Nanobody designs against an anti-sigma factor antagonist from Oceanospirillales

Anti-sigma factor antagonist (target): MALELYLEEYHELAVITLEGALLASNADYLQNAVTLLLEDGYSRIVIDCEDLISMNSDGLAVLSDLVRELSSRESEGRLVLCNVSTRIRGLIHLSGLDQFLETVSGKNHAIDRVMH

Starting nanobody (binder), numbered sequentially along the chain: EVQLVESGGGLVQPGGSLRLSCAASGRTALLKTMAWFRQAPGQEREFVAGINAVALETLYADSVRGRFTNSRDNSKNTLYLQMNSLRAEDTAVYYCAAMRYRRNVRPDDPSDYDYWGQGTLVTVSS

All structures and binding outcomes here came from computational prediction, and none was measured in an assay.

Design 1. The D108F+P110A variant was predicted to bind the target worse than the starting nanobody. These CDR3 mutations removed a charge and a rigid proline. Neither sequence could be placed on the target with confidence, so contacts could not explain the difference. Both mutations were dropped.

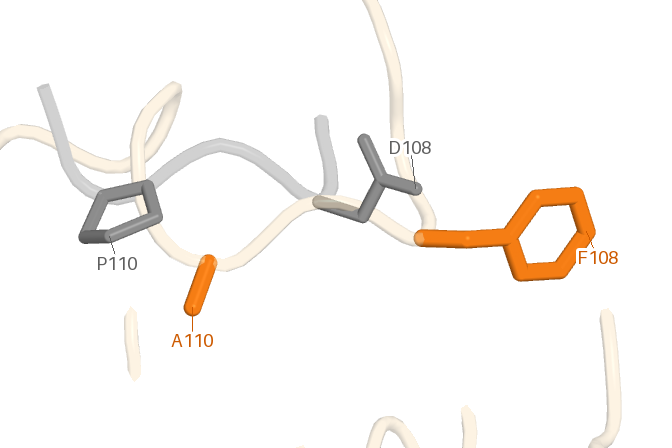
D108F+P110A, with no target residue near enough to draw; close-ups show old side chains in gray, new ones in orange and target residues in blue. Dashes in these pictures mark polar contacts in a single prediction; the text counts only contacts that most of the models share.

Design 2. With N52E+A53H, predicted binding improved over the starting nanobody. A defined pose emerged, in which H53 of CDR2 lay against the target's helical L36, while E52 made no lasting contact. Either mutation could have been responsible, and the pair became the best design so far.

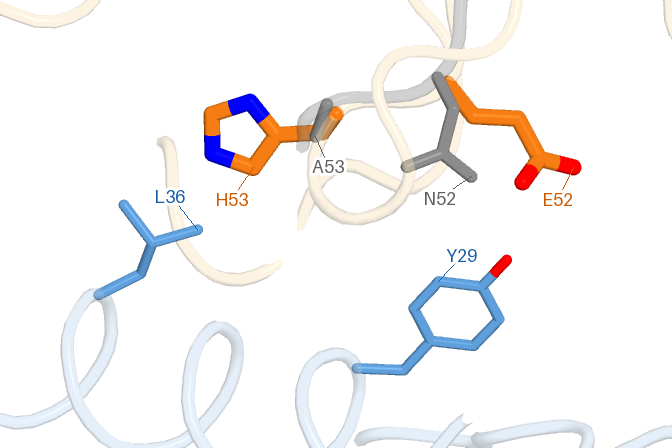
N52E+A53H with target Y29 and L36.

Design 3. The binder carrying R27K+A29Y fell far behind the best design so far in predicted binding. In CDR1, R27 had formed a salt bridge with target E9 and a hydrogen bond to target Y42. The binder's A29 had nestled against target L36, L37 and D40, hydrogen-bonding to D40 through its backbone. No reliable pose remained. Tyrosine may have crowded that spot, and lysine offers fewer hydrogen bonds than arginine.

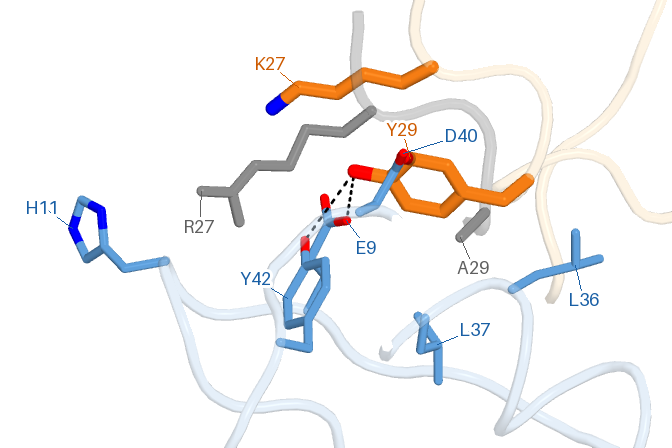
R27K+A29Y with target E9, L36, L37, D40 and Y42.

Design 4. Against the target, T33I+M99L was predicted to perform better than the best design so far, and it was carried forward. Neither position 33 in CDR1 nor 99 in CDR3 touched the target consistently, before or after. The branched hydrophobic side chains may have supported the loops from within, but the contacts offered no explanation.

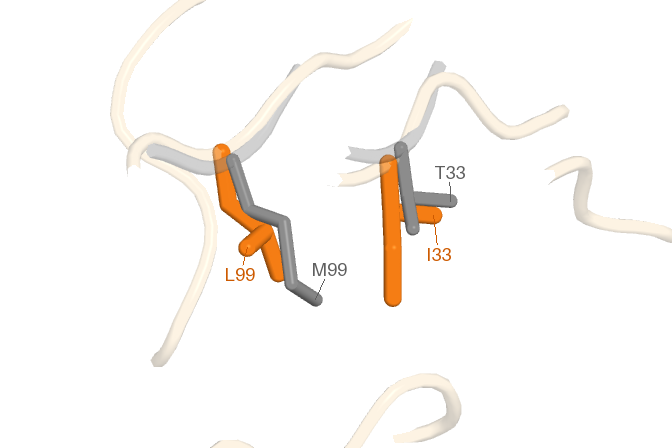
T33I+M99L, with no target residue near enough to draw.

Design 5. The R27M+T28I+A55Y variant probably bound much worse, according to the model, which found no dependable pose. Methionine could not reproduce R27's salt bridge to target E9. T28 had donated or accepted a backbone hydrogen bond with target D40, and A55 in CDR2 had rested on target Y29. Lost charge and added bulk were both plausible causes.

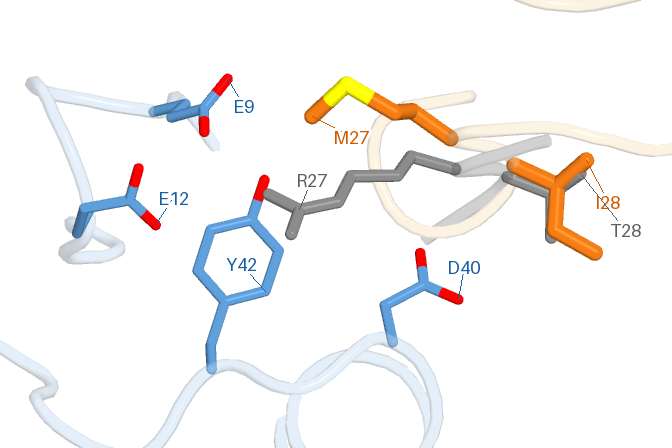
R27M+T28I laid onto the earlier pose, with target E9, D40 and Y42.

Design 6. For H53Y+R102Q+R103K, predicted binding dropped sharply and the pose became uncertain. H53 and R102 had only grazed target L36 and Y6, respectively. R103 in CDR3 had done more, lying on target Y6 and forming salt bridges with target E19 and D51. Lysine kept the charge but perhaps could not span both acids as arginine's broad guanidinium group did.

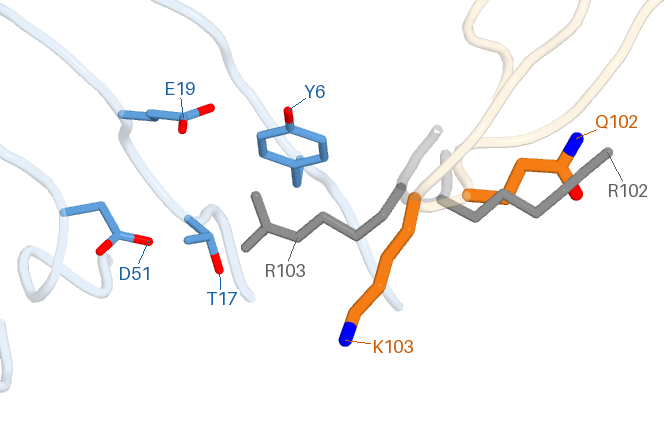
R102Q+R103K with target Y6, E19 and D51.

Design 7. Carrying H53A+R102K+N104G, the binder outperformed the best design so far in the prediction and replaced it. Restoring A53 gave up a light touch on target L36, K102 brushed target Y6 as arginine had, and position 104 stayed out of contact.

The larger changes lay elsewhere. The binder's Y101 gained a backbone-to-backbone hydrogen bond with L7 in a target strand. Its V54 traded a backbone hydrogen bond to target N32 for packing there, and its L30 left target L7 and E8. Glycine's flexibility may have helped CDR3 settle against the strand, though it was not tested alone.

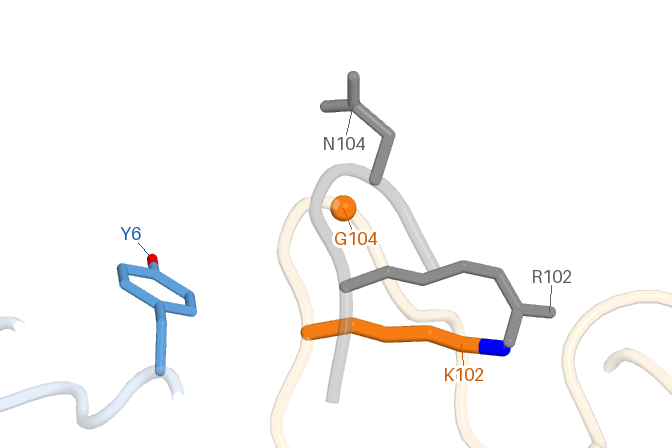
R102K+N104G with target Y6.

Design 8. R27F+L30K+R103W was expected to perform far worse against the target than the best design so far, and it had no credible pose. R27 had leaned on target Y42, and L30 on target E9 and Y42. The mutations put a charge at a hydrophobic CDR1 position and removed R103's salt bridges to target E19 and D51, which tryptophan could not replace.

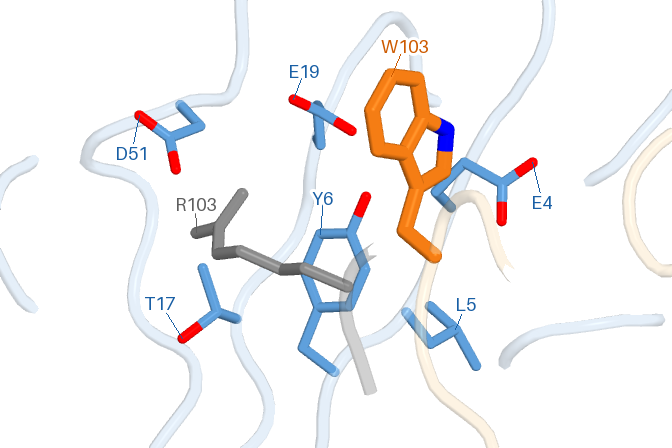
R103W laid onto the earlier pose, with target Y6, E19 and D51.

Design 9. The R27K+T28F+Y101E variant was predicted to bind much more weakly, with its placement unresolved. Y101 had covered target L5, Y6 and L7. Glutamate removed that ring and brought a negative charge toward an already acidic surface. The CDR1 mutations may also have disturbed R27's contact with target Y42 and T28's backbone bond to target D40.

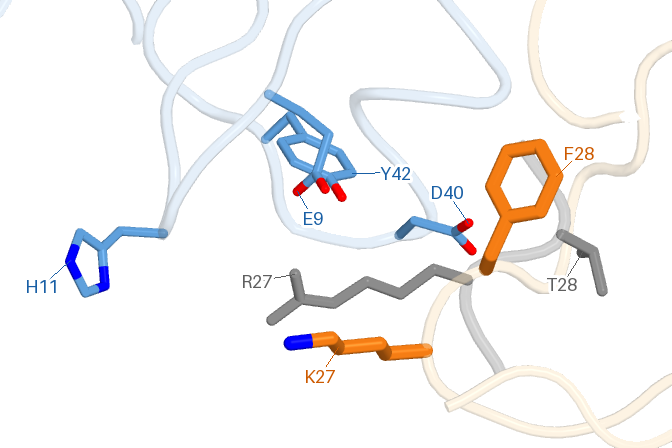
R27K+T28F laid onto the earlier pose, with target E9, D40 and Y42.

Design 10. With A29V+V54F+Y101V, modelled binding became far worse, and no pose held. The binder's A29 had fitted against target L36, L37 and D40, and V54 against Y29, N32 and A33 of the target helix. Both grew, while position 101 lost its ring. All three new residues were hydrophobic, suggesting that shape mattered as well.

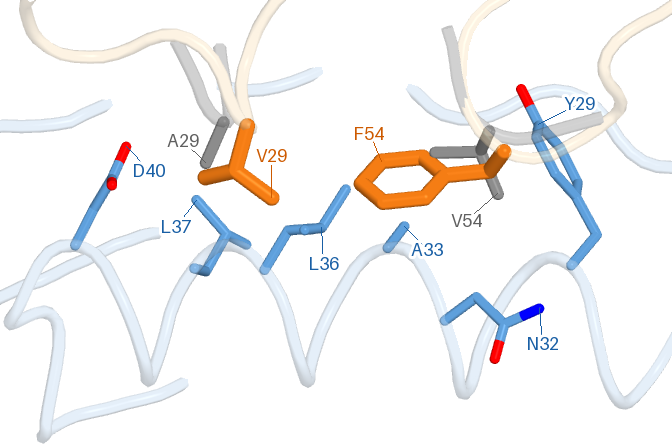
A29V+V54F laid onto the earlier pose, with target Y29, N32, A33, L36, L37 and D40.

Design 11. The binder with V54N+Y101W badly underperformed the best design so far in predicted binding. It still had a pose. W101 kept tyrosine's contacts and backbone bond and also reached target Y29, but polar N54 touched only target Y29, losing N32 and A33. The binder's E52 gained a hydrogen bond to target Y29 while coming close to the like-charged target E4. Poorer helix packing and repulsion may have outweighed the added contacts.

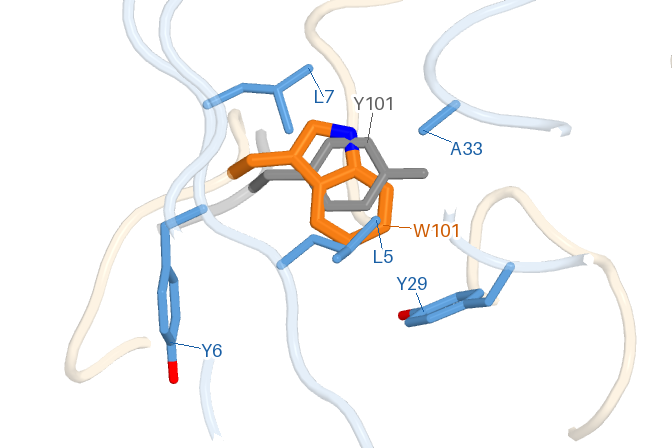
Y101W with target L5, Y6, L7, Y29 and A33.

Design 12. Against the target, R100Y+Y101W+R103I was computed to perform far below the best design so far. R100 had only skimmed target E9, whereas R103 had paired with target E19 and D51. Tryptophan had allowed a pose in design 11, so the lack of one here pointed tentatively to the two lost positive charges.

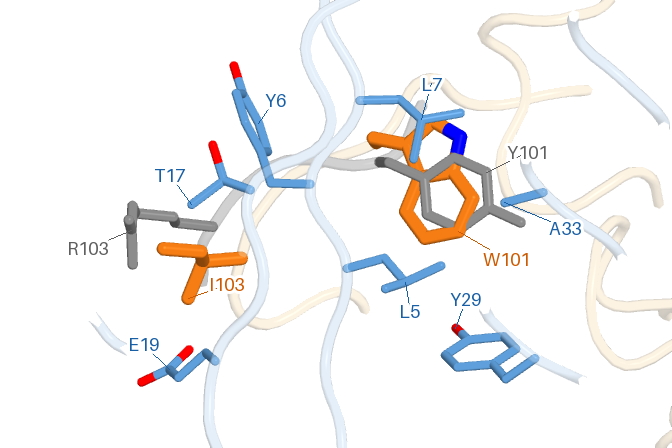
Y101W+R103I with target L5, Y6, L7, T17 and E19.

Design 13. The L30Y+R100A+Y101F variant was likely a much poorer binder, by prediction, and could not be placed reliably. Tyrosine added bulk where L30 had met target E9 and Y42, and alanine removed a positive charge near target E9. F101 lacked only a hydroxyl, keeping the ring that had lain on target L5, Y6 and L7. The three effects could not be separated.

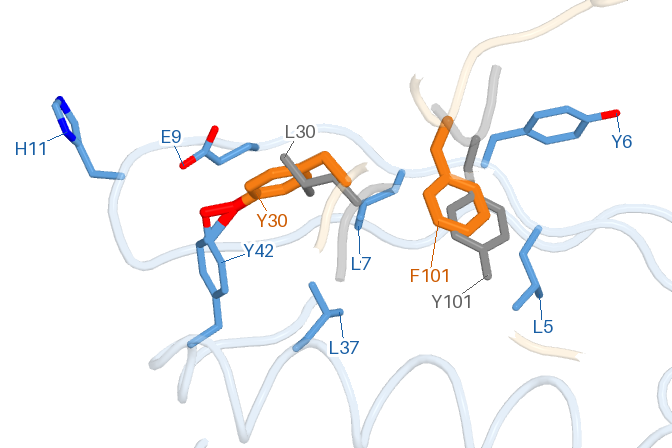
L30Y+Y101F with target L5, Y6, L7, E9, L37 and Y42.

Design 14. When it came to R27K+A29R+L30F, predicted binding fell steeply, although a pose survived. K27 left target Y42 for a salt bridge with target E9. R29 formed one with target D40 and hydrogen-bonded to the backbone of target L36, while F30 added packing on target L7, E8 and L37. However, two backbone hydrogen bonds disappeared, from T28 to target D40 and from Y101 to target L7. The enlarged CDR1 may have levered CDR3 away from the strand.

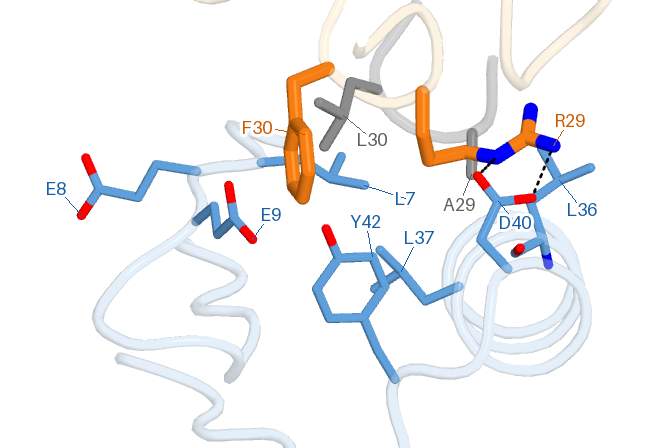
A29R+L30F with target L7, E8, E9, L36, L37, D40 and Y42.

Design 15. Carrying L30I+Y101N, the binder trailed the best design so far by a wide predicted margin and had no settled pose. Isoleucine changed the branching of the side chain beside target E9 and Y42. Small, polar asparagine could hardly cover target L5, Y6 and L7 as the ring had, which seemed the larger disruption.

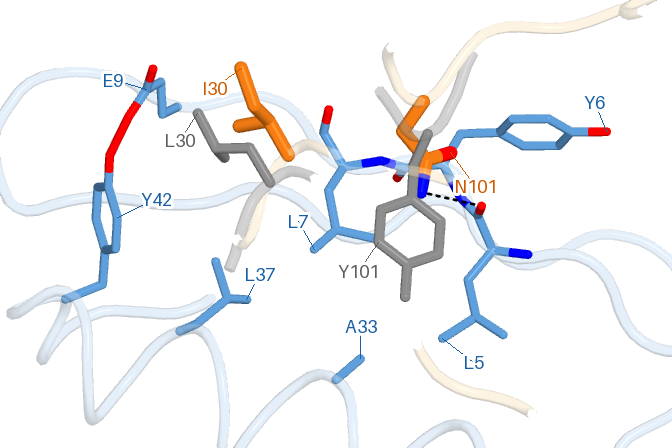
L30I+Y101N with target L5, Y6, L7, E9, L37 and Y42.

Design 16. G26L+A29P+Y101F was predicted to perform better against the target than the best design so far, and all three mutations were kept. F101 preserved the packing on target L5, Y6 and L7 and the backbone bond to L7. The hydroxyl thus appeared dispensable, casting suspicion on the other mutations in design 13.

CDR1 rearranged. L26 lost glycine's slight contact with target D40, and P29 gave up alanine's packing and backbone bond, only brushing target E9. R27 gained a salt bridge with target D40, T28 exchanged its bond to D40 for packing on target Y42, and L30's packing moved from target E9 to L7. Proline may have stiffened the loop in a favorable shape, but its effect was not isolated.

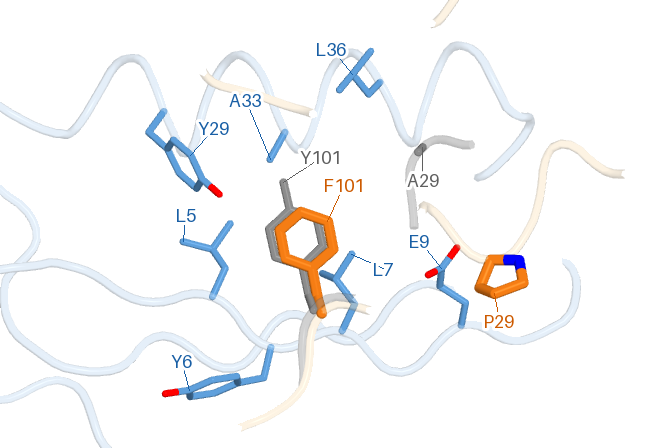
A29P+Y101F with target L5, Y6, L7, E9 and L36.

Design 17. The P29A+E52S+K102R variant was predicted to bind far worse, and its pose was lost. P29 and K102 had made only glancing contacts, but E52 had packed on target Y29 and hydrogen-bonded to it. Serine was probably too short to do the same. A29 and R102 had both occurred in earlier designs with defined poses, although alanine might no longer have suited the rearranged loop.

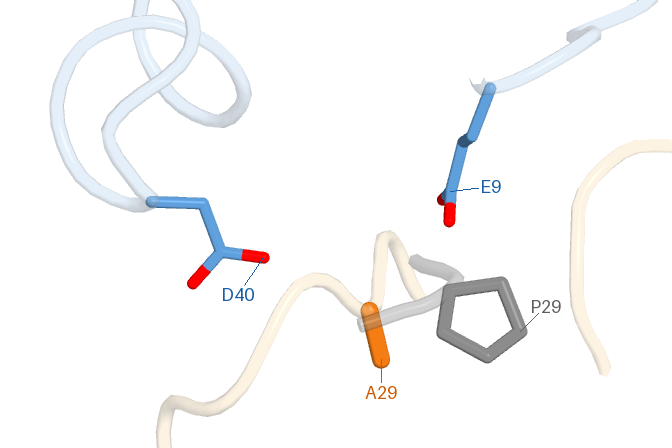
P29A with target E9 and D40.

Design 18. With P29G+K32A+T58P, expected binding declined heavily and no clear pose was found. Alanine removed the salt bridge from the binder's K32 to target E4, and glycine probably loosened CDR1. T58 had made no regular target contact, but proline could have distorted CDR2. These mutations were discarded.

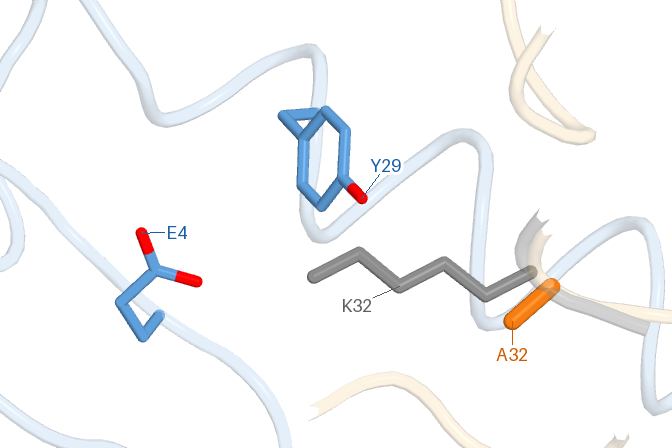
K32A laid onto the earlier pose, with target E4 and Y29.

Design 16 was the best overall, with a confidently modelled interface and far better predicted binding than the start. It carried G26L+A29P+T33I+N52E+M99L+Y101F+R102K+N104G.

Final sequence: EVQLVESGGGLVQPGGSLRLSCAASLRTPLLKIMAWFRQAPGQEREFVAGIEAVALETLYADSVRGRFTNSRDNSKNTLYLQMNSLRAEDTAVYYCAALRFKRGVRPDDPSDYDYWGQGTLVTVSS

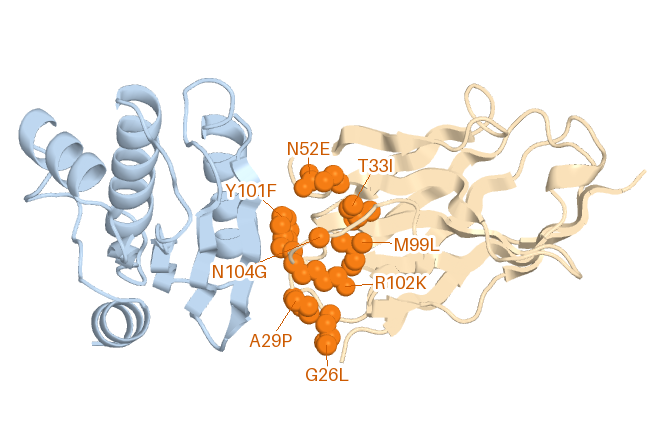
The final complex, with the target in pale blue, the binder in pale orange and side chains that differ from the start as orange spheres.

Mutations always came in groups, so preferences at single positions remained inferences. Along the target's strands, the predictions favored an aromatic ring at binder position 101, phenylalanine or tyrosine, lying on target L5, Y6 and L7 with a backbone bond to L7. They also favored positive side chains facing the target's acids: R103 at E19 and D51, K32 at E4, and R27 at D40.

Around the target helix, they favored compact hydrophobic residues, with binder L30 on target L7, L36 and L37, V54 on target Y29, N32 and A33, and A55 on target Y29. Binder E52 supplied a hydrogen bond to target Y29, T28 rested on target Y42, and framework N74 touched target L36. Proline at binder position 29 accompanied the best CDR1 arrangement.

The predictions argued against replacing R27 or R103, even with lysine, against bulky residues at binder positions 29, 30, 54 and 55, and against small or charged ones at 101. Extra side-chain contacts brought no predicted benefit when they came with nearby like charges or the loss of the backbone bond to target L7.